Target, the HigA-family addiction module antidote protein from Prevotellaceae (possibly a single domain): MAVHPGMMIKPELDERGISQKEFAKILGTQPSHLSEVLNGKRALTTELAVKIENAIGLPAKILLSAQTQYELESTVEDNQHETVALTIPVRDRNLLQELVRKFGWACVF

Starting nanobody (VHH): QVQLQESGGGLVQAGGSLRLSCAASGSLISDYTTTWYRQAPGKQREWVATMLTDDRKVYASSVEGRFTLSRDNAKNTVYLQMNSLKPEDTAVYYCNLTRNGVTYWGQGTQVTVSS

Co-folded model of the target and the binder:
């Protein structure tokens, strides 16, 4: 299962007692923009990741890696219906998808 | 290695004032984001105020207008001036320093506001 950055950020805010509205104020961003990022509806940018690290100490590199992994899972699922049927044998596509889904792209290395 | 010491807590009557200090050694405090949190017994930790490295100061709505952040670079210290204190401000106050993904927490200083 792919983890988007909001799944790491929300628990840290809860532990510190920071609401999402308050966190948007700290970051200098719109609350709706932050909410969409935290819910996986909008991509986490490098700039916002650095602001989050500077505010609460979650490493930007880890947050951006999670964003990249989340996007890879979404792209593979979207392309599966159209591309995989035409280019890769069903068995190989399923195995690759299962590895990426279970362990994330970084674990394939 | 950064060492961090909080001070300035105590007992005051409602309407009174206290100034909390977060003093750093081993590094310049101006290089860190400084955040104050508080926690009352049996409650979740609550964000109070943040001073960013560019000197922007941000406050929780519950304290805005009553609490003021400042920094004295000569003493390597960030202050939280707390005015018009209320019984609901009673808590252990913690200073947190954050830089480059690394955080340091103080051990806390007790603030008690009697009615």
């Amino acid at each position: 299962m792919a983890v988007h950055p909001g799944m790491m950020i929300k628990p840290e805010l809860d532990e510190r007692g920071i609401s999402q509205k308050e966190f948007a104020k700290i970051l200098g961003t719109q609350p709706s923009h932050l909410s969409e990022v935290l819910n996986g509806k909008r991509a986490l940018t490098t700039e916002l990741a650095v602001k989050i690290e500077n505010a609460i100490g979650l490493p930007a590199k880890i947050l951006l890696s999670a964003q990249t992994q989340y996007e890879l899972e979404s792209t593979v699922e979207d392309n599966q219906h159209e591309t995989v049927a035409l280019t890769i044998p069903v068995r190989d596509r399923n195995l690759l998808q299962e590895l990426v889904r279970k362990f994330g792209w970084a674990c394939v290395f | 290695q950064v060492q961090l010491q909080e001070s300035g807590g105590g007992l005051v009557q409602a309407g009174g004032s206290l100034r909390l200090s977060c003093a750093a050694s081993g590094s310049l405090i101006s290089d860190y984001t400084t955040t104050w949190y508080r926690q009352a017994p049996g409650k979740q930790r609550e964000w109070v105020a943040t001073m960013l490295t560019d000197d922007r100061k941000v406050y929780a709505s519950s304290v805005e207008g009553r609490f003021t952040l400042s920094r004295d670079n000569a003493k390597n210290t960030v202050y939280l001036q707390m005015n018009s204190l209320k019984p609901e401000d009673t808590a252990v106050y913690y200073c947190n320093l954050t830089r480059n993904g690394v955080t340091y927490w103080g051990q806390g200083t007790q603030v008690t506001v009697s009615s």

The site comprised helical target residues around R16, E22 to L27 and E53 to I56, with adjoining loops. The binder's framework met target R16, G17, I18 and K25, CDR2 lay against K25 and I26, and CDR1 and CDR3 reached N54 and E53. Numbering is sequential along each chain.

All structures and binding effects here were computed, not measured. Each design was built on and compared with the reference, the best sequence up to that point.

## Design 1: position 34

T34->V replaced a CDR1 threonine that had no steady contact with the target. The substitution was predicted to be strongly deleterious, and no reliable complex emerged. Valine is similar in shape but lacks the hydroxyl, which may have mattered within the nanobody. Target contacts did not explain the result.

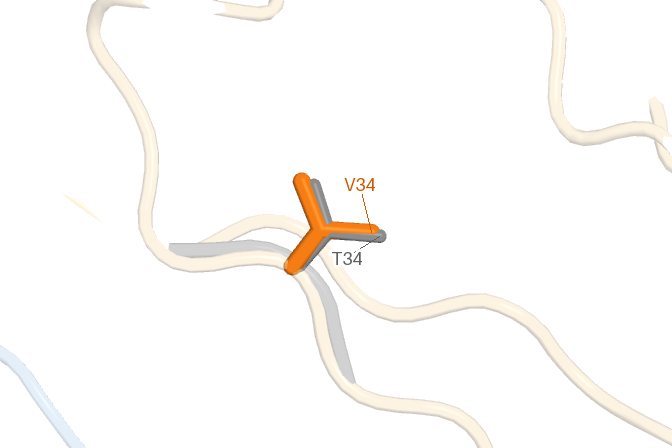
T34->V overlaid on the reference pose, with no target residue near enough to draw; close-ups show old side chains in gray, new ones in orange and target residues in blue. The close-ups each come from a single predicted structure, whose polar contacts are dashed; only those that persist from model to model count as bonds in the text.

## Design 2: positions 59 and 103

Y59->R changed a CDR2 residue whose backbone hydrogen-bonded to target K25, and T103->F changed a CDR3 residue that grazed target R16, I56 and G57. The pair ranked far worse, with no dependable placement. Arginine near K25 could have been repelled, or the phenyl ring could have crowded the edge of the site.

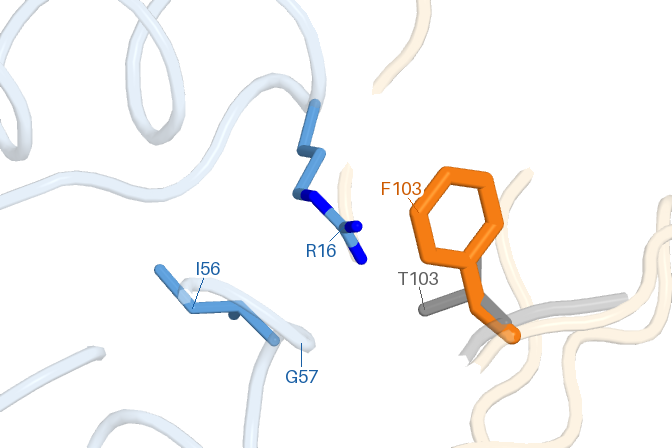
T103->F overlaid on the reference pose, near target R16, I56 and G57.

## Design 3: positions 58 and 59

V58->D and Y59->E put acids in CDR2, where the valine rested against target K25 and I26 and the tyrosine's backbone bonded to K25. Binding was predicted to weaken sharply, and the binding mode became uncertain. Although acids can pair with lysine, a carboxylate would be a poor partner for the hydrophobic I26.

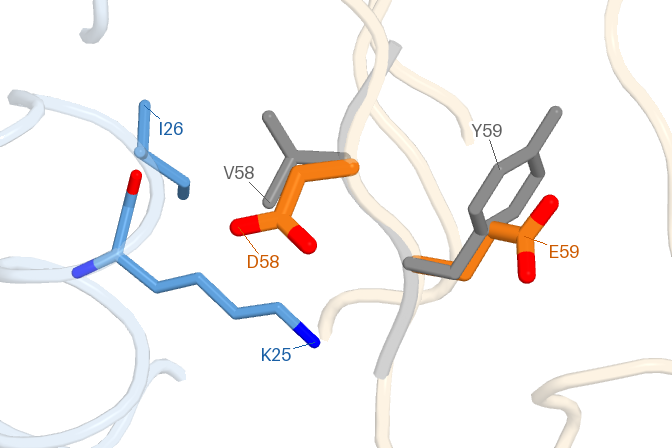
V58->D and Y59->E overlaid on the reference pose, beside target K25 and I26.

## Design 4: positions 56 and 59

R56->H and Y59->V altered CDR2 residues that hydrogen-bonded to the backbone of target I26 and to K25, respectively. The calculation heavily disfavored the pair and could not settle on a complex. The shorter histidine may have fallen short of the backbone that arginine reached, though the valine could also have contributed.

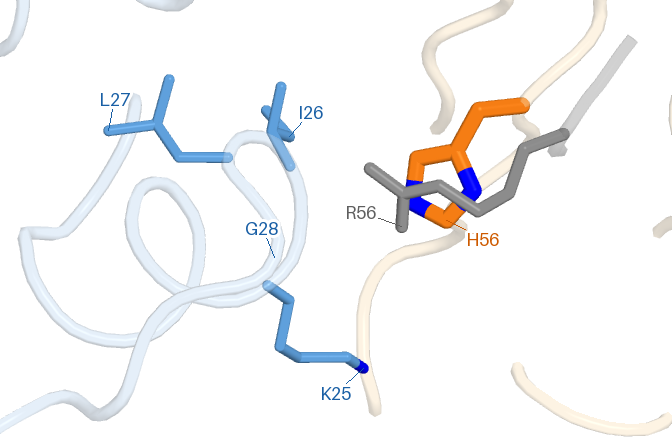
R56->H with target K25, I26, L27 and G28.

## Design 5: positions 58 and 98

V58->I enlarged the CDR2 side chain lying on target K25 and I26, while T98->R replaced a CDR3 threonine that skimmed target E53 through G57. This was expected to hurt greatly, and the modelled docking was unreliable. Both substitutions added bulk, so crowding at either position was plausible.

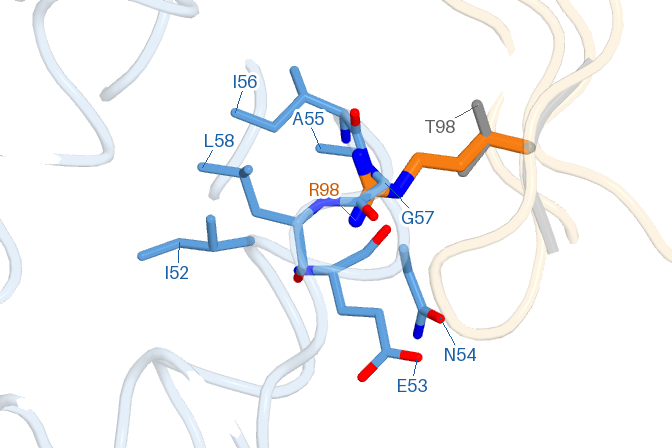
T98->R overlaid on the reference pose, against target I52 through L58.

## Design 6: positions 58 and 59

V58->M lengthened the residue touching target K25 and I26, and Y59->D removed the ring from its neighbor, whose backbone bonded to K25. The design ranked far below the reference, without a credible bound structure. Methionine kept position 58 hydrophobic, so either its shape fitted poorly or the change at 59 was costly.

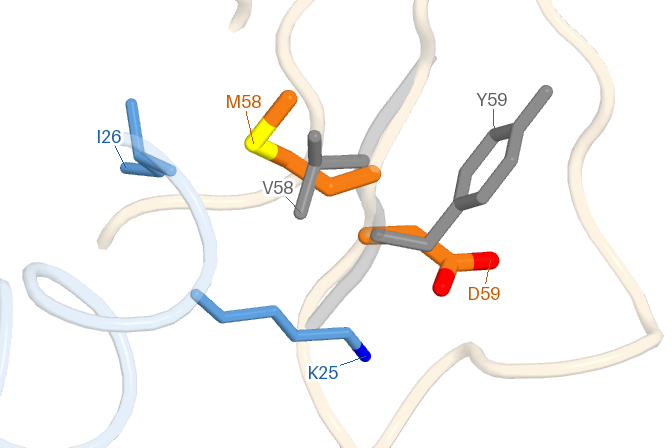
V58->M and Y59->D overlaid on the reference pose, next to target K25 and I26.

## Design 7: position 101

G101->Y added a large ring to a CDR3 glycine whose backbone hydrogen-bonded to target E53. The predicted effect was severely deleterious, leaving no trustworthy interface. Glycine permits close approach and unusual backbone angles, and tyrosine may have denied the loop either.

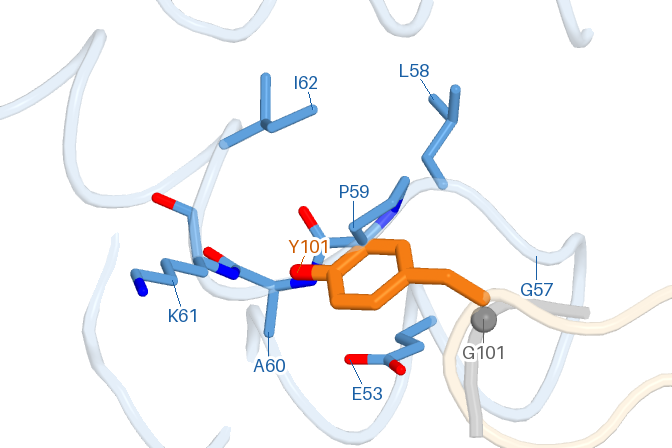
G101->Y overlaid on the reference pose, near target E53 and G57 through I62.

## Design 8: positions 35 and 96

T35->I in CDR1 and N96->R in CDR3 enlarged residues that lightly touched target A55 and R16, respectively. Together they were strongly disfavored by the calculation, which placed the binder with little certainty. A new arginine near target R16 may have been repelled, or isoleucine may have lacked room.

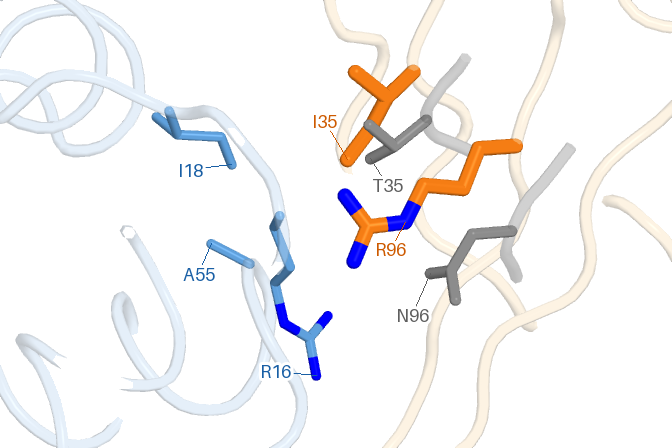
N96->R and T35->I with target R16, I18 and A55.

## Design 9: positions 59 and 103

Y59->F and T103->V each removed a hydroxyl, from the CDR2 residue bonded to target K25 and the CDR3 residue bordering target R16, I56 and G57. These modest changes ranked far worse and gave no convincing complex. Phenylalanine could in principle keep the backbone bond, so the contacts offered no clear explanation.

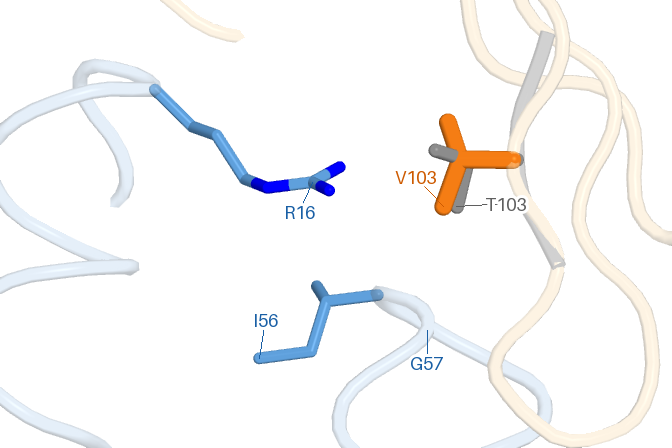
T103->V overlaid on the reference pose, near target R16, I56 and G57.

## Design 10: position 98

T98->V swapped a hydroxyl for a methyl group where CDR3 brushed target E53 through G57. Predicted binding weakened markedly, and the binder's position was unresolved. Valine needs about the same space as threonine, and those faint contacts did not account for the loss.

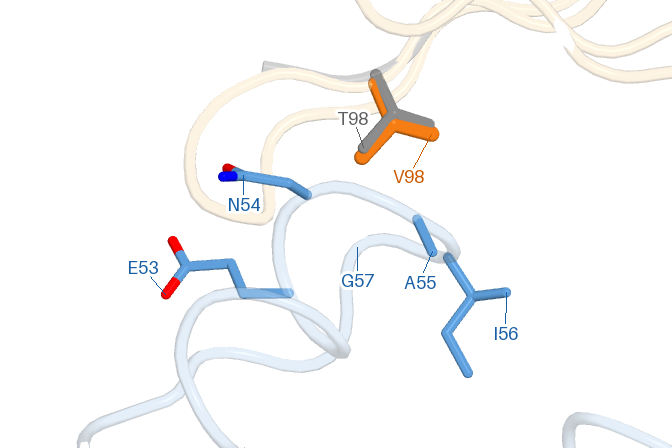
T98->V overlaid on the reference pose, against target E53 through G57.

## Design 11: positions 59 and 100

Y59->N changed the CDR2 residue whose backbone bonded to target K25, and N100->H changed a CDR3 residue in marginal contact with target E53. The combination was expected to hurt substantially, and no dependable arrangement was found. Losing the tyrosine ring may have unsettled CDR2, but its effect could not be separated from the histidine's.

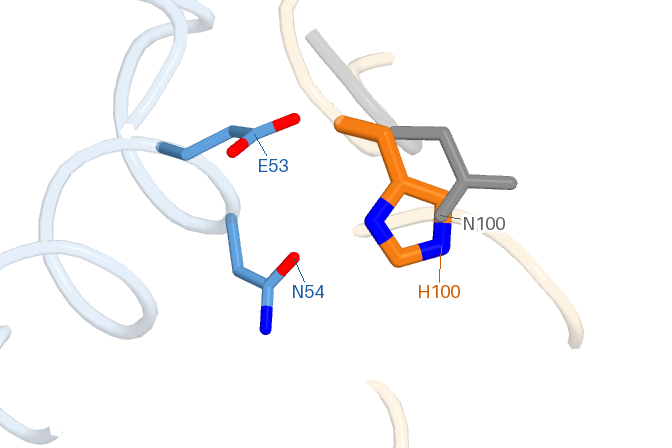
N100->H overlaid on the reference pose, near target E53 and N54.

## Design 12: positions 102 and 103

V102->R and T103->D introduced opposite charges into CDR3. The valine had no steady target contact, and the threonine only skirted target R16, I56 and G57. The pair was predicted to strengthen binding greatly and became the reference.

Binder D103 formed a salt bridge with target R16, while R102 just reached G57. The backbone hydrogen bond between binder R45 and target G17 was lost. Charge pairing with R16 was the likeliest source of the gain, although neither substitution was tested alone.

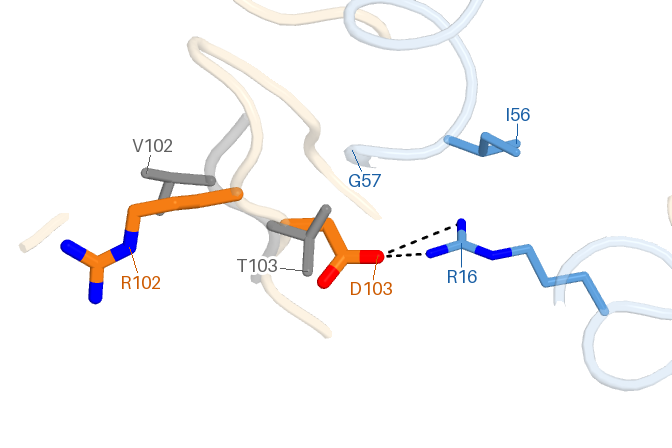
T103->D and V102->R with target R16, I56 and G57.

## Design 13: positions 56 and 101

R56->K and G101->T were made in the new reference, where the CDR2 arginine hydrogen-bonded to the backbone of target K25 and I26 and the CDR3 glycine grazed target E53, G57 and P59. The design ranked much worse, with an uncertain binding mode. Lysine kept the charge but lacked arginine's broad array of hydrogen-bond donors, and branched threonine may have strained the loop.

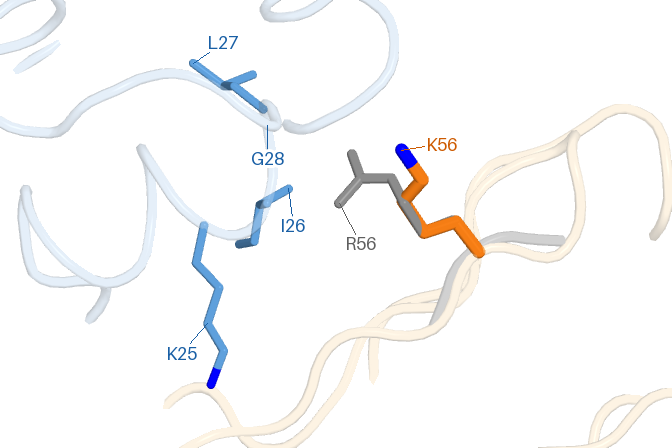
R56->K overlaid on the reference pose, beside target K25 through G28.

## Design 14: positions 33 and 52

T33->I replaced the CDR1 threonine bonded to the backbone of target N54, and L52->V shortened a CDR2 residue at the fringe of target I26. The calculation strongly disfavored them and yielded no reliable complex. Isoleucine has no hydroxyl to offer N54, a plausible cause, though the valine was not ruled out.

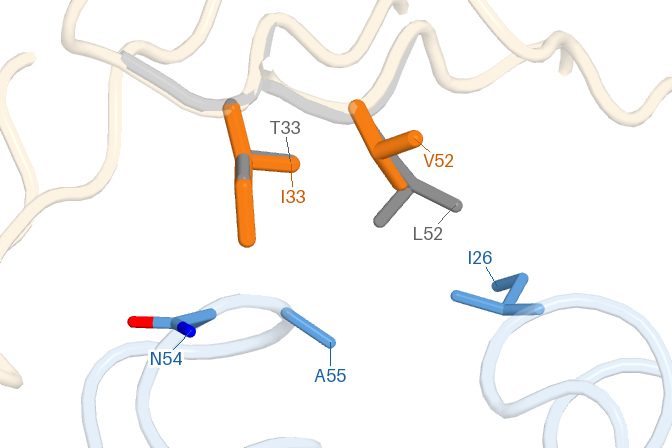
T33->I and L52->V overlaid on the reference pose, with target I26, N54 and A55.

## Design 15: position 56

R56->A trimmed away the CDR2 side chain that bonded to the backbone of target K25 and I26. This single substitution was predicted to be highly deleterious, and the docking became unreliable. Arginine suits the exposed carbonyls at a helix end, and the result suggested that it anchored this side of the interface.

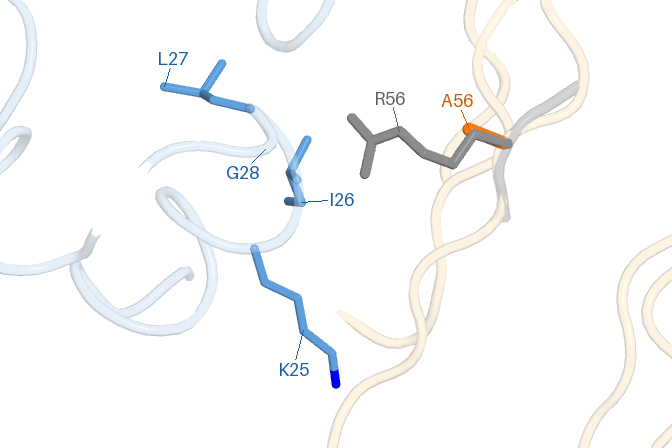
R56->A overlaid on the reference pose, beside target K25 through G28.

## Design 16: position 98

T98->V was tried again, now alongside R102 and D103, with the CDR3 threonine resting against target I56. This time it was predicted to be beneficial, and it was carried into the reference.

Binder V98 fitted against target N54, A55 and I56, a largely nonpolar patch suited to its methyl groups. The contrast with design 10 suggested that the changes at 102 and 103 had positioned CDR3 so that valine could pack there.

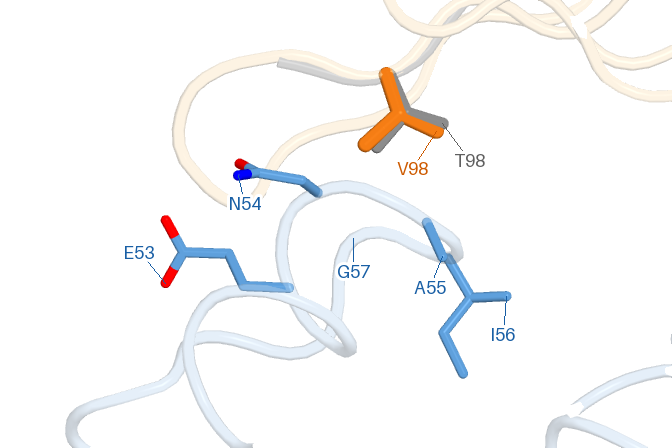
T98->V with target E53 through G57, the earlier binder overlaid on the new pose.

## Design 17: positions 100 and 103

N100->G removed a CDR3 side chain that brushed target E53, and D103->N neutralized the salt-bridge partner of target R16. Binding was predicted to weaken steeply, and no credible complex remained. Asparagine preserves aspartate's size without its charge, so the result was consistent with an important salt bridge, though glycine may also have loosened the loop.

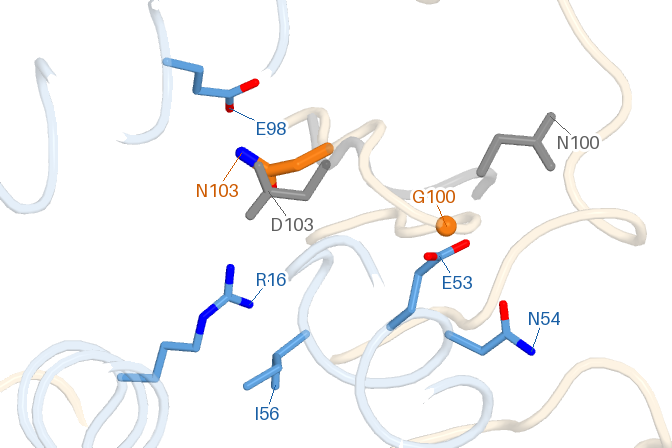
D103->N and N100->G overlaid on the reference pose, with target R16, E53, N54, I56 and E98.

## Design 18: positions 56 and 100

R56->G removed the CDR2 side chain bonded to the backbone of target K25 and I26, while N100->I made the CDR3 residue bordering target E53 hydrophobic. The result ranked far worse.

Binder I100 lay against E53, but G56 made no steady contact. The hydrogen bond from binder Q44 to the backbone of target D14 also disappeared, as did V98's contact with target A55. As with alanine at 56, losing the arginine probably cost more than any new packing supplied.

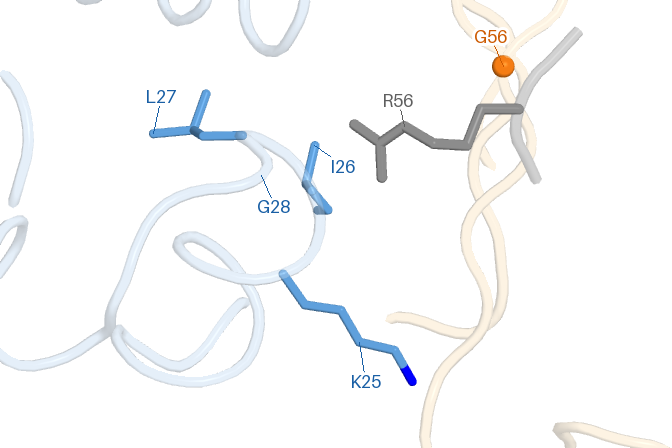
R56->G with target K25 through G28.

## What the predictions favored

Design 16 was best overall, carrying T98->V, V102->R and T103->D. It ranked far above the start and had a confidently modelled interface.

Final sequence: QVQLQESGGGLVQAGGSLRLSCAASGSLISDYTTTWYRQAPGKQREWVATMLTDDRKVYASSVEGRFTLSRDNAKNTVYLQMNSLKPEDTAVYYCNLVRNGRDYWGQGTQVTVSS

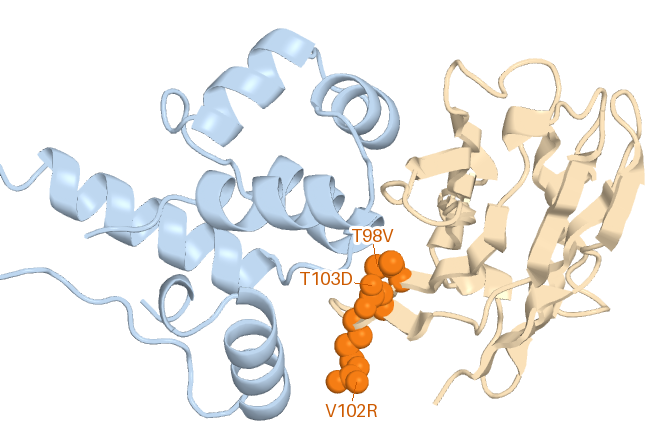
The final complex, with the target in pale blue, the binder in pale orange and side chains that differ from the start as orange spheres.

The predictions favored a binder that surrounded target R16, with an acid at 103 for the salt bridge, Y37 for hydrogen bonding and packing, and R45 alongside. The framework, never varied, also supplied the aromatic W47 against target I18, E22 and I26, Q44 for the backbone of D14, and the acidic E64 for K25.

Around target K25 and I26, the calculation preferred binder R56 as a long hydrogen-bond donor, compact hydrophobic V58, and Y59 with its backbone bond. Around target N54 to I56, it preferred the hydroxyl of T33 and a small hydrophobic residue at 98, the latter only once R102 and D103 were present.

The clearest predicted liabilities were truncating R56, placing a bulky ring at G101 and changing T34 to valine. Every design that altered T33, V58 or Y59, or neutralized D103, also ranked far worse, but each carried a second substitution, so those cautions were less certain.